A nanobody against Alginatibacterium sediminis 2-C-methyl-D-erythritol 4-phosphate cytidylyltransferase

The starting design was a 114-residue nanobody that sat with all three CDR loops against its target, the 2-C-methyl-D-erythritol 4-phosphate cytidylyltransferase of Alginatibacterium sediminis. All structures and binding changes here were computed, not measured. Numbering is sequential along each chain and follows no antibody scheme.

Target sequence: MTLISFTAVIPAAGIGQRMQSKQAKQYMQLQGKSVLEHTLAVFDTHPLVSEIIVVVSPNDVEFEKMAVQLSTPLKTVLGGDERYDSVLAGLKSLPSHRWVLIHDAARPCLRTSDITRLIDSLEHFKHGAILASKVRDTMKRGDFEARIETTVERNQLWHAQTPQLFKSELLTEAIESALAAGIGLTDEAQAMEFAGYAVGLVEGHDDNLKITRPNDLALAQFYLDNQLGNKHA

Starting design: QVQLVESGGGLVQAEGSLRLSCLVSGDIFSDYSVGWYRQAPGKQREFVARIFPGGNIDYADSVRGRFTISKDNSKKTLYLQMGSLQPEDTAVYYCRLDGYPDYWGQGTQVTVSS

A model of the two together, with the target as the first chain:
């Protein structure tokens, strides 16, 4: 029986390195390694991930300085101005017909077991699936004056996470079609939805946070400490 | 049990036409991308045309305007209408379904004589 292998695509051409901070969030230090190093390590340890594509800014001078040492083959690809440009660059660098795990560079607490569960879901979700978490709080839609417009029914509402798992050529076609139609994409699943594909939801863990604010580093530290075995030990 | 069976290959003179068919056994025909690939002797297998599940179509530049891909979901059959054939189109043509896993046909020979 031939095992199917997967490629991780990590868009890391983040805009943050050009904002108030001199350092993009994926290069911030967490337990003596960058956030990006923690993120890459998760895919390096997964037995079905056979390749890692890191998409970097053309102006990125930080990635080479890290001198990453992984067992899984890794290559870099130059990205563009937007997330979807960087995702497309990564997808187009592939030789053909790969299942791809698109994952945020700033999500260092992903569990390898959740990658496995996402992959296993392909028996059920033929066009792909994403990690997600159920909404627990009451949700309100507000107006431009910050008044409550309505309460949104939270049954069947989910927070989207990554990885997002799709066949590379199908995702490429979906992203290009959505962009040609003027759709403002926020994630890869949205392109697949616009193309009319049924995308699966696989419940992930609350500790799969995206680092976006200063307090998130401390929380990520706490989660990594509690997970034990999140590294190559 | 998914099987892909190509037919319609053969010998044709340059500038001629052929129509290839691929019958797919199994309920997954409409769920996945389906397409045609070809392999000339001593060369790597190359993409020819595909239909995505949503209906959009993609062609290799070398065949655009000369070949037409279509499918019939009710008959679970993929077609390739090949026109203006040239000796360079000589190859074994394979039907492919991009699933989980991927499926390939055994191929059908197309030979274009000058």
């Amino acid at each position: 029986m031939t095992l199917i292998s997967f490629t991780a695509v990590i868009p890391a051409a983040g805009i943050g390195q050009r904002m108030q901070s001199k350092q993009a969030k994926q290069y911030m230090q967490l337990q003596g390694k960058s956030v990006l190093e923690h993120t890459l390590a998760v895919f390096d340890t997964h037995p079905l991930v056979s390749e890692i594509i890191v998409v970097v800014s053309p102006n990125d001078v930080e990635f080479e300085k890290m001198a990453v040492q992984l067992s899984t083959p890794l290559k870099t690809v130059l990205g563009g101005d937007e997330r979807y440009d960087s995702v497309l660059a990564g997808l187009k660098s592939l030789p053909s017909h790969r299942w791809v795990l698109i994952h945020d560079a700033a999500r260092p607490c992903l569990r390898t077991s959740d990658i496995t569960r996402l992959i296993d879901s392909l028996e059920h979700f033929k066009h792909g699936a994403i990690l997600a978490s159920k909404v627990r709080d009451t949700m309100k839609r507000g107006d431009f004056e910050a008044r409550i417009e309505t309460t949104v029914e939270r049954n069947q509402l989910w927070h989207a996470q990554t990885p997002q798992l799709f066949k590379s050529e199908l995702l490429t076609e979906a992203i290009e079609s959505a962009l040609a139609a003027g759709i403002g994409l926020t994630d890869e699943a949205q392109a697949m939805e616009f193309a009319g594909y049924a995308v699966g939801l696989v419940e992930g863990h609350d500790d799969n946070l995206k680092i976006t604010r200063p307090n998130d580093l401390a929380l990520a530290q706490f989660y990594l400490d509690n997970q034990l075995g999140n590294k190559h030990a | 049990q998914v099987q892909l069976v190509e037919s319609g290959g053969g010998l044709v003179q340059a500038e001629g036409s052929l129509r290839l068919s691929c019958l797919v056994s199994g309920d997954i025909f409409s769920d996945y991308s389906v397409g045609w690939y070809r392999q000339a002797p001593g060369k790597q297998r190359e993409f020819v045309a595909r239909i995505f599940p949503g209906g959009n179509i993609d062609y290799a530049d070398s065949v655009r305007g000369r070949f037409t891909i279509s499918k019939d979901n009710s008959k679970k059959t993929l077609y390739l209408q090949m026109g203006s054939l040239q000796p360079e189109d000589t190859a074994v043509y394979y039907c492919r379904l991009d699933g989980y896993p991927d499926y390939w046909g055994q191929g059908t020979q197309v030979t274009v004589s000058s």

CDR1 lay against target K126 and H127, while CDR2 covered target E169, L170, E173 and Y197. In CDR3, Y100 rested on a hydrophobic patch of target I4, F6, W99 and L122, and D102 formed a salt bridge with target K167. Binder Y37, R96 and D98 gathered around target H97. Every mutation below was made in the binder.

Versus the starting design, P53R in CDR2 was predicted to bind about equally well. Proline had packed against target L170 and Y197. In a shifted pose, arginine kept Y197, left L170 and hydrogen-bonded to the backbone of target G196. The exchange seemed even, and proline stayed.

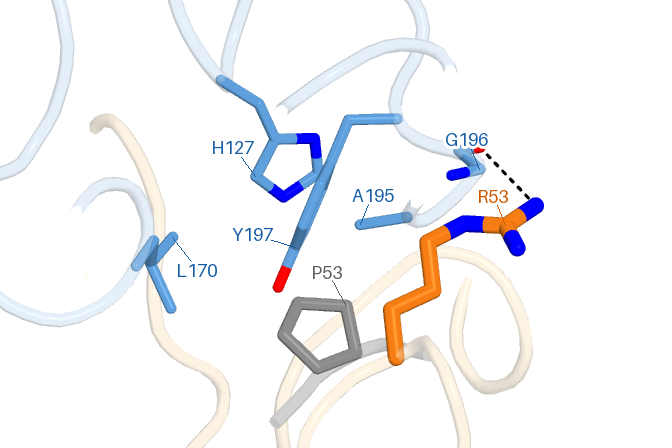
P53R near target L170, G196 and Y197, with the old side chain gray, the new one orange and target residues blue. In every panel, a dashed line is a polar contact in that particular model; the text follows the consensus of the predictions, so the two can differ.

Taken on its own, P53Q appeared to strongly disfavor predicted binding and was dropped. The variant had no reliable placement, so contacts could not explain the loss. Glutamine may have given up proline's rigidity and packing without the compensation arginine found.

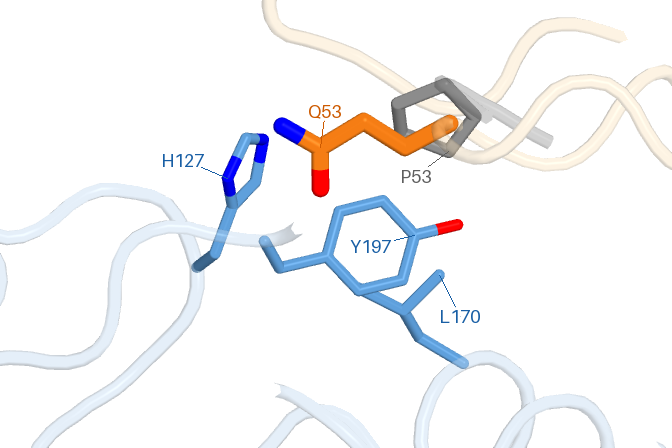
P53Q laid onto the earlier design's pose, beside target H127, L170 and Y197.

The pair Y32W and Y100W roughly matched the running best in predicted binding and was not kept. In CDR1, W32 added target H127 to tyrosine's contact with K126. W100 retained the hydrophobic patch, hydrogen-bonded to target E123 and gained packing and a backbone hydrogen bond with K126. The pose shifted, however, and binder Y37 lost target H97, perhaps offsetting the gains.

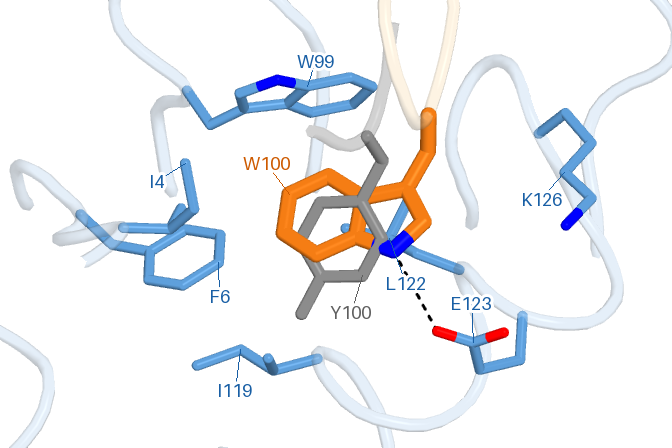
Y100W among target I4, F6, W99, L122, E123 and K126.

Versus the running best, R96Y in CDR3 was predicted to bind far worse, and arginine stayed. It had packed against target H97, close to the like charge of target K167. Removing that repulsion was evidently not enough, but with no dependable pose for tyrosine, the cause remained unclear.

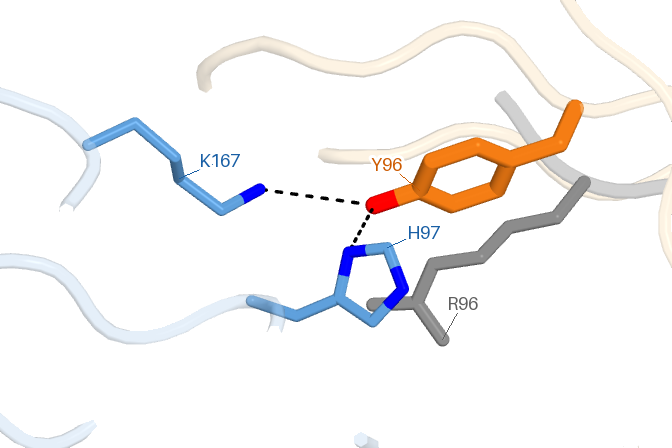
R96Y beside target H97 and K167.

By itself, D58N in CDR2 appeared to favor predicted binding and became the running best. Aspartate had made no steady contact, and asparagine only grazed target E173, so the likely benefit was removing a negative charge near an acidic helix. The pose also shifted: binder S33 gained a hydrogen bond to target Y197, and framework Y37 moved its hydrogen bond from target H97 to E169.

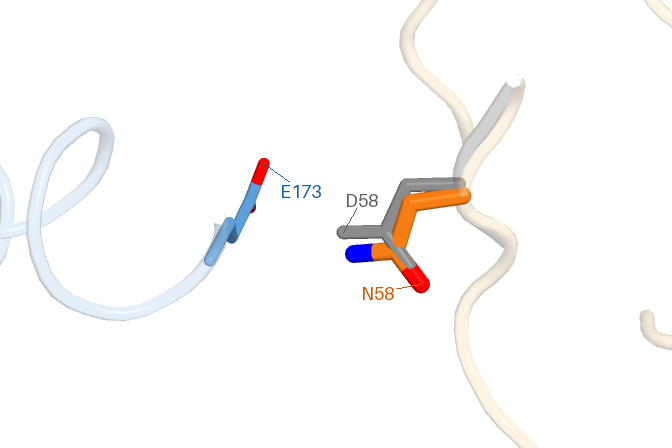
D58N near target E173, with the old binder laid onto the new pose.

The design with Y32N and P53I fell far short of the running best in predicted binding and was discarded. Y32 had lain against target K126 and H127, and P53 against target G196 and Y197. Losing an aromatic surface or a rigid loop residue could have mattered, but no trustworthy pose emerged, and neither mutation could be singled out.

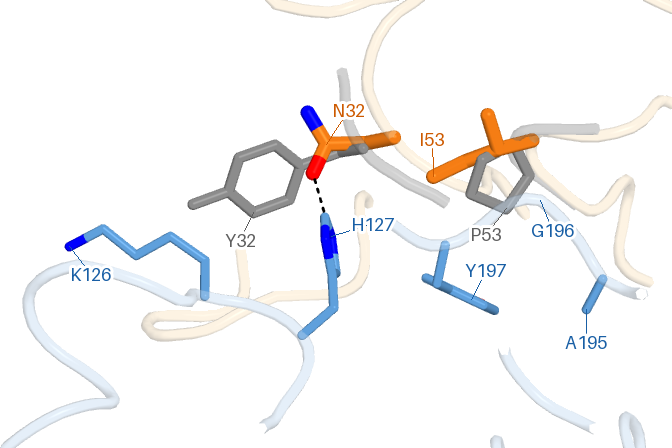
P53I and Y32N near target K126, H127, G196 and Y197.

Compared with the running best, S30D with D102E was predicted to bind worse, and neither was kept. Position 30 in CDR1 made no steady contact before or after, and the longer E102 preserved the salt bridge to target K167. These contacts did not explain the decline.

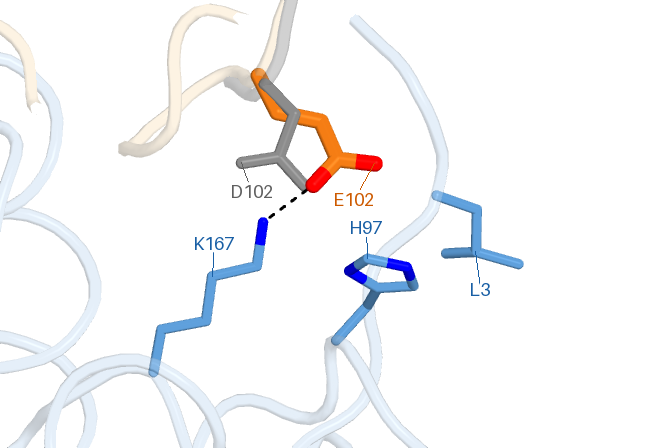
D102E beside target L3, H97 and K167.

Taken together, F52H and G54S in CDR2 appeared to favor predicted binding, and both were carried forward. Phenylalanine had packed against target E173, S177 and A195. Histidine packed against L170 and E173, and its polar ring hydrogen-bonded to E173 and Y197. Serine kept glycine's backbone hydrogen bond with target A195, adding packing and a further bond to that backbone. Either mutation, or both, could have supplied the gain.

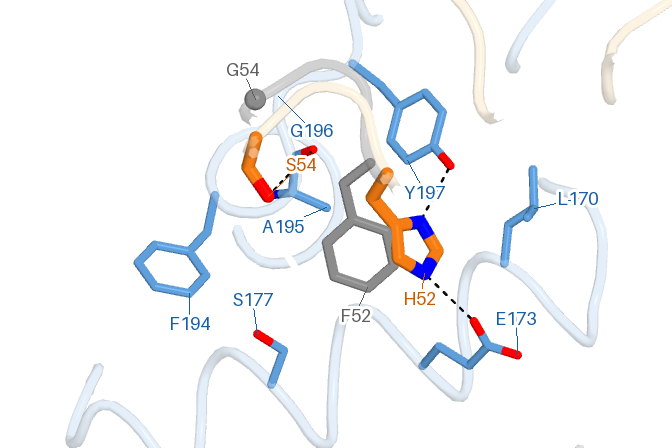
F52H and G54S among target L170, E173, S177, A195 and Y197.

The Y100F design greatly underperformed the running best in predicted binding, so tyrosine stayed. Phenylalanine still met target I4, W99 and L122 and kept the backbone hydrogen bond with K126, but no longer packed against that lysine. Binder Y37 also lost target H97 and E169. The hydroxyl may have helped seat the loop, although it had shown no hydrogen bond of its own to the target.

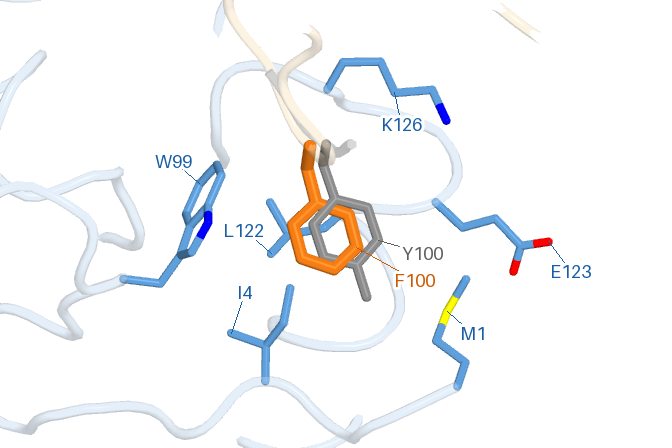
Y100F among target I4, W99, L122, E123 and K126.

Versus the running best, N56L with D98N was predicted to bind better, and both were kept. In CDR2, leucine traded a hydrogen bond to target S177 for hydrophobic packing on F194 and A195. In CDR3, aspartate had formed a salt bridge with target K167 while sitting near the like charge of E169; neutral asparagine hydrogen-bonded to both. Binder R96 also gained a salt bridge to E169. Better packing and relieved repulsion were both plausible causes, and were not tested separately.

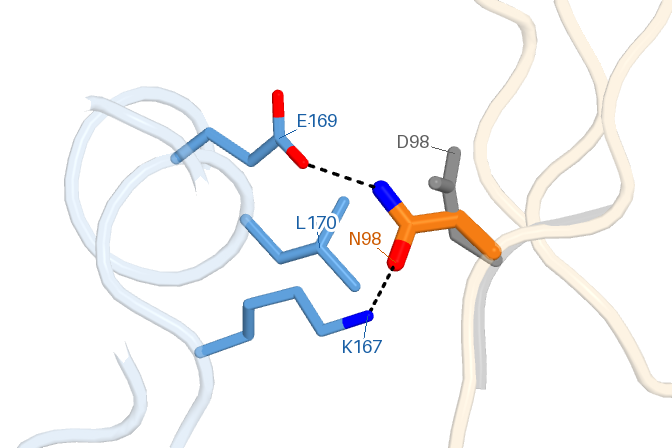
D98N beside target K167, E169 and L170.

On its own, Y100L appeared to strongly disfavor predicted binding and was dropped. Like phenylalanine, leucine kept the hydrophobic patch and backbone hydrogen bond but lost packing against target K126, which binder Y32 now lost too. Tyrosine and tryptophan could both reach that lysine, suggesting that hydrophobicity without enough reach was insufficient.

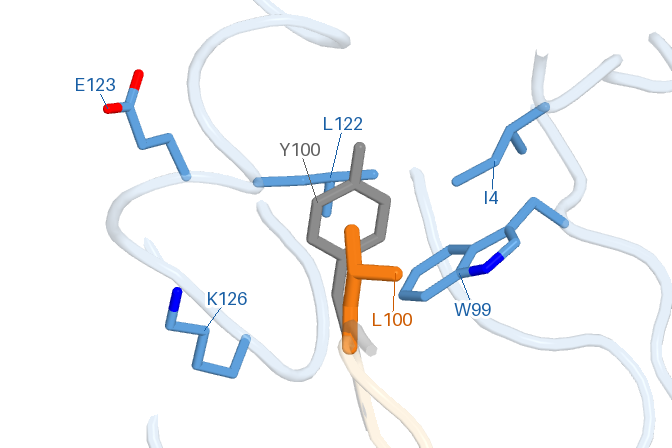
Y100L among target I4, W99, L122, E123 and K126.

The combination of P53N and N58Q trailed the running best by a wide margin in predicted binding and was set aside. P53 had rested on target G196 and Y197, and N58 on target E173. The variant could not be placed with confidence. Losing proline may again have been costly, but the longer amide at 58 could also have contributed.

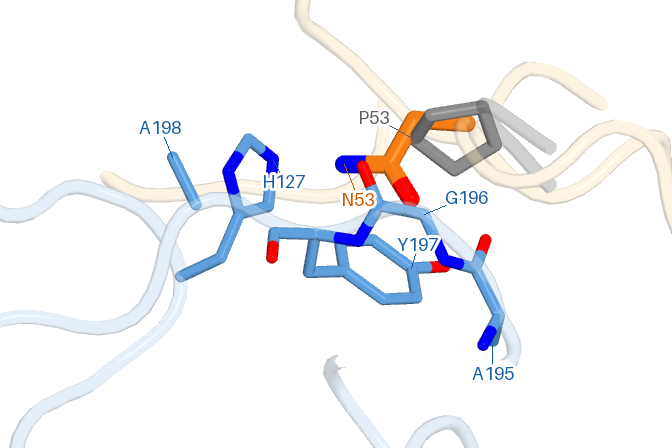
P53N laid onto the earlier design's pose, near target H127, A195, G196 and Y197.

Against the running best, R50L in CDR2 was predicted to bind far worse, and arginine stayed. It had packed against target E169 and L170 and formed salt bridges with E169 and E173. The shorter, uncharged leucine scarcely reached these residues, and binder H52 lost its hydrogen bond to E173. Lost charge pairing was the likely cause.

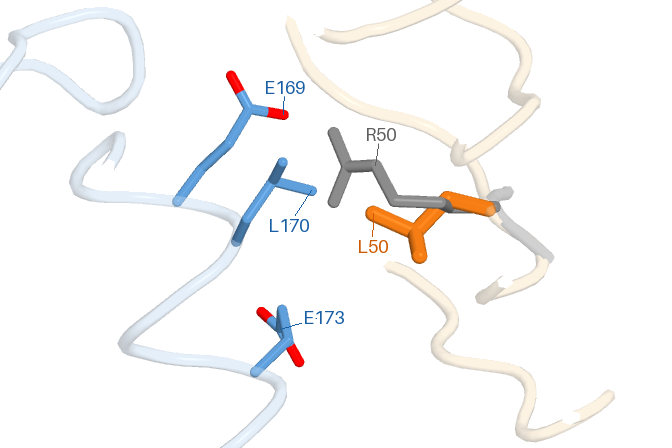
R50L facing target E169, L170 and E173.

Taken alone, the reversion N58D appeared to strongly disfavor predicted binding and was not kept. Aspartate still touched target E173, but placed a negative charge beside it. Binder R50 lost its salt bridge to E173 and H52 its hydrogen bond, supporting the idea that an acid here disturbed the surrounding polar network.

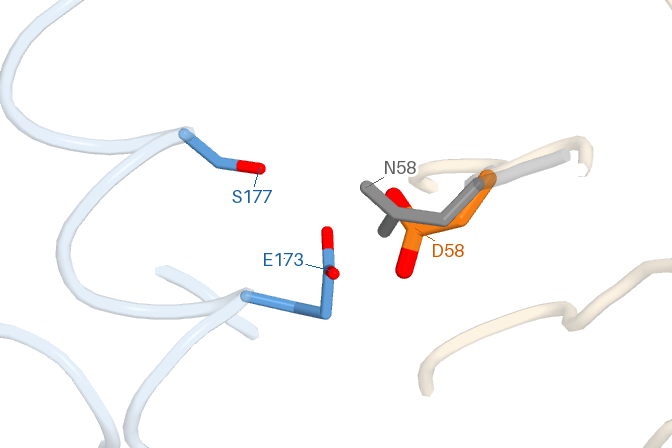
N58D beside target E173 and S177.

The best design overall carried F52H, G54S, N56L, D58N and D98N. It had a confidently modelled interface and was predicted to bind far better than the start.

Final design: QVQLVESGGGLVQAEGSLRLSCLVSGDIFSDYSVGWYRQAPGKQREFVARIHPSGLINYADSVRGRFTISKDNSKKTLYLQMGSLQPEDTAVYYCRLNGYPDYWGQGTQVTVSS

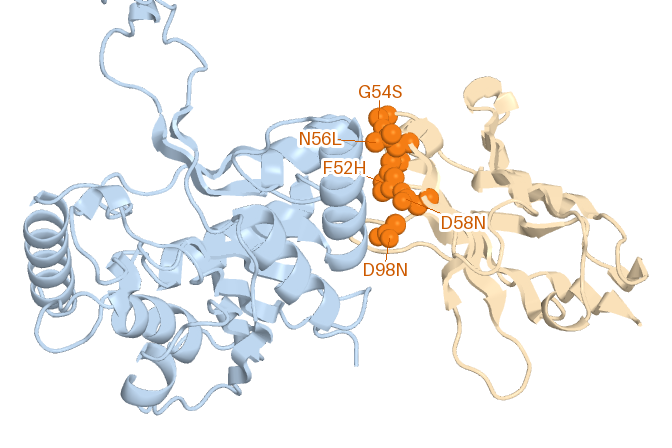
The final complex, with the target pale blue, the binder pale orange and side chains that differ from the start as orange spheres.

The predictions favored a binder that complemented target E169 and E173 with a positive charge at 50 and a neutral amide at 58. They also favored two pairs whose members were never separated: hydrogen-bonding histidine at 52 with small, polar serine at 54, and hydrophobic leucine at 56 with asparagine at 98. Position 100 called for a large aromatic spanning the hydrophobic patch and target K126, either tyrosine or perhaps tryptophan, which was tried only alongside Y32W. Binder R96 and P53 were worth retaining, although arginine was tolerated at 53. The clearest things to avoid were an acid at 58, leucine at 50, glutamine at 53, tyrosine at 96, and phenylalanine or leucine at 100.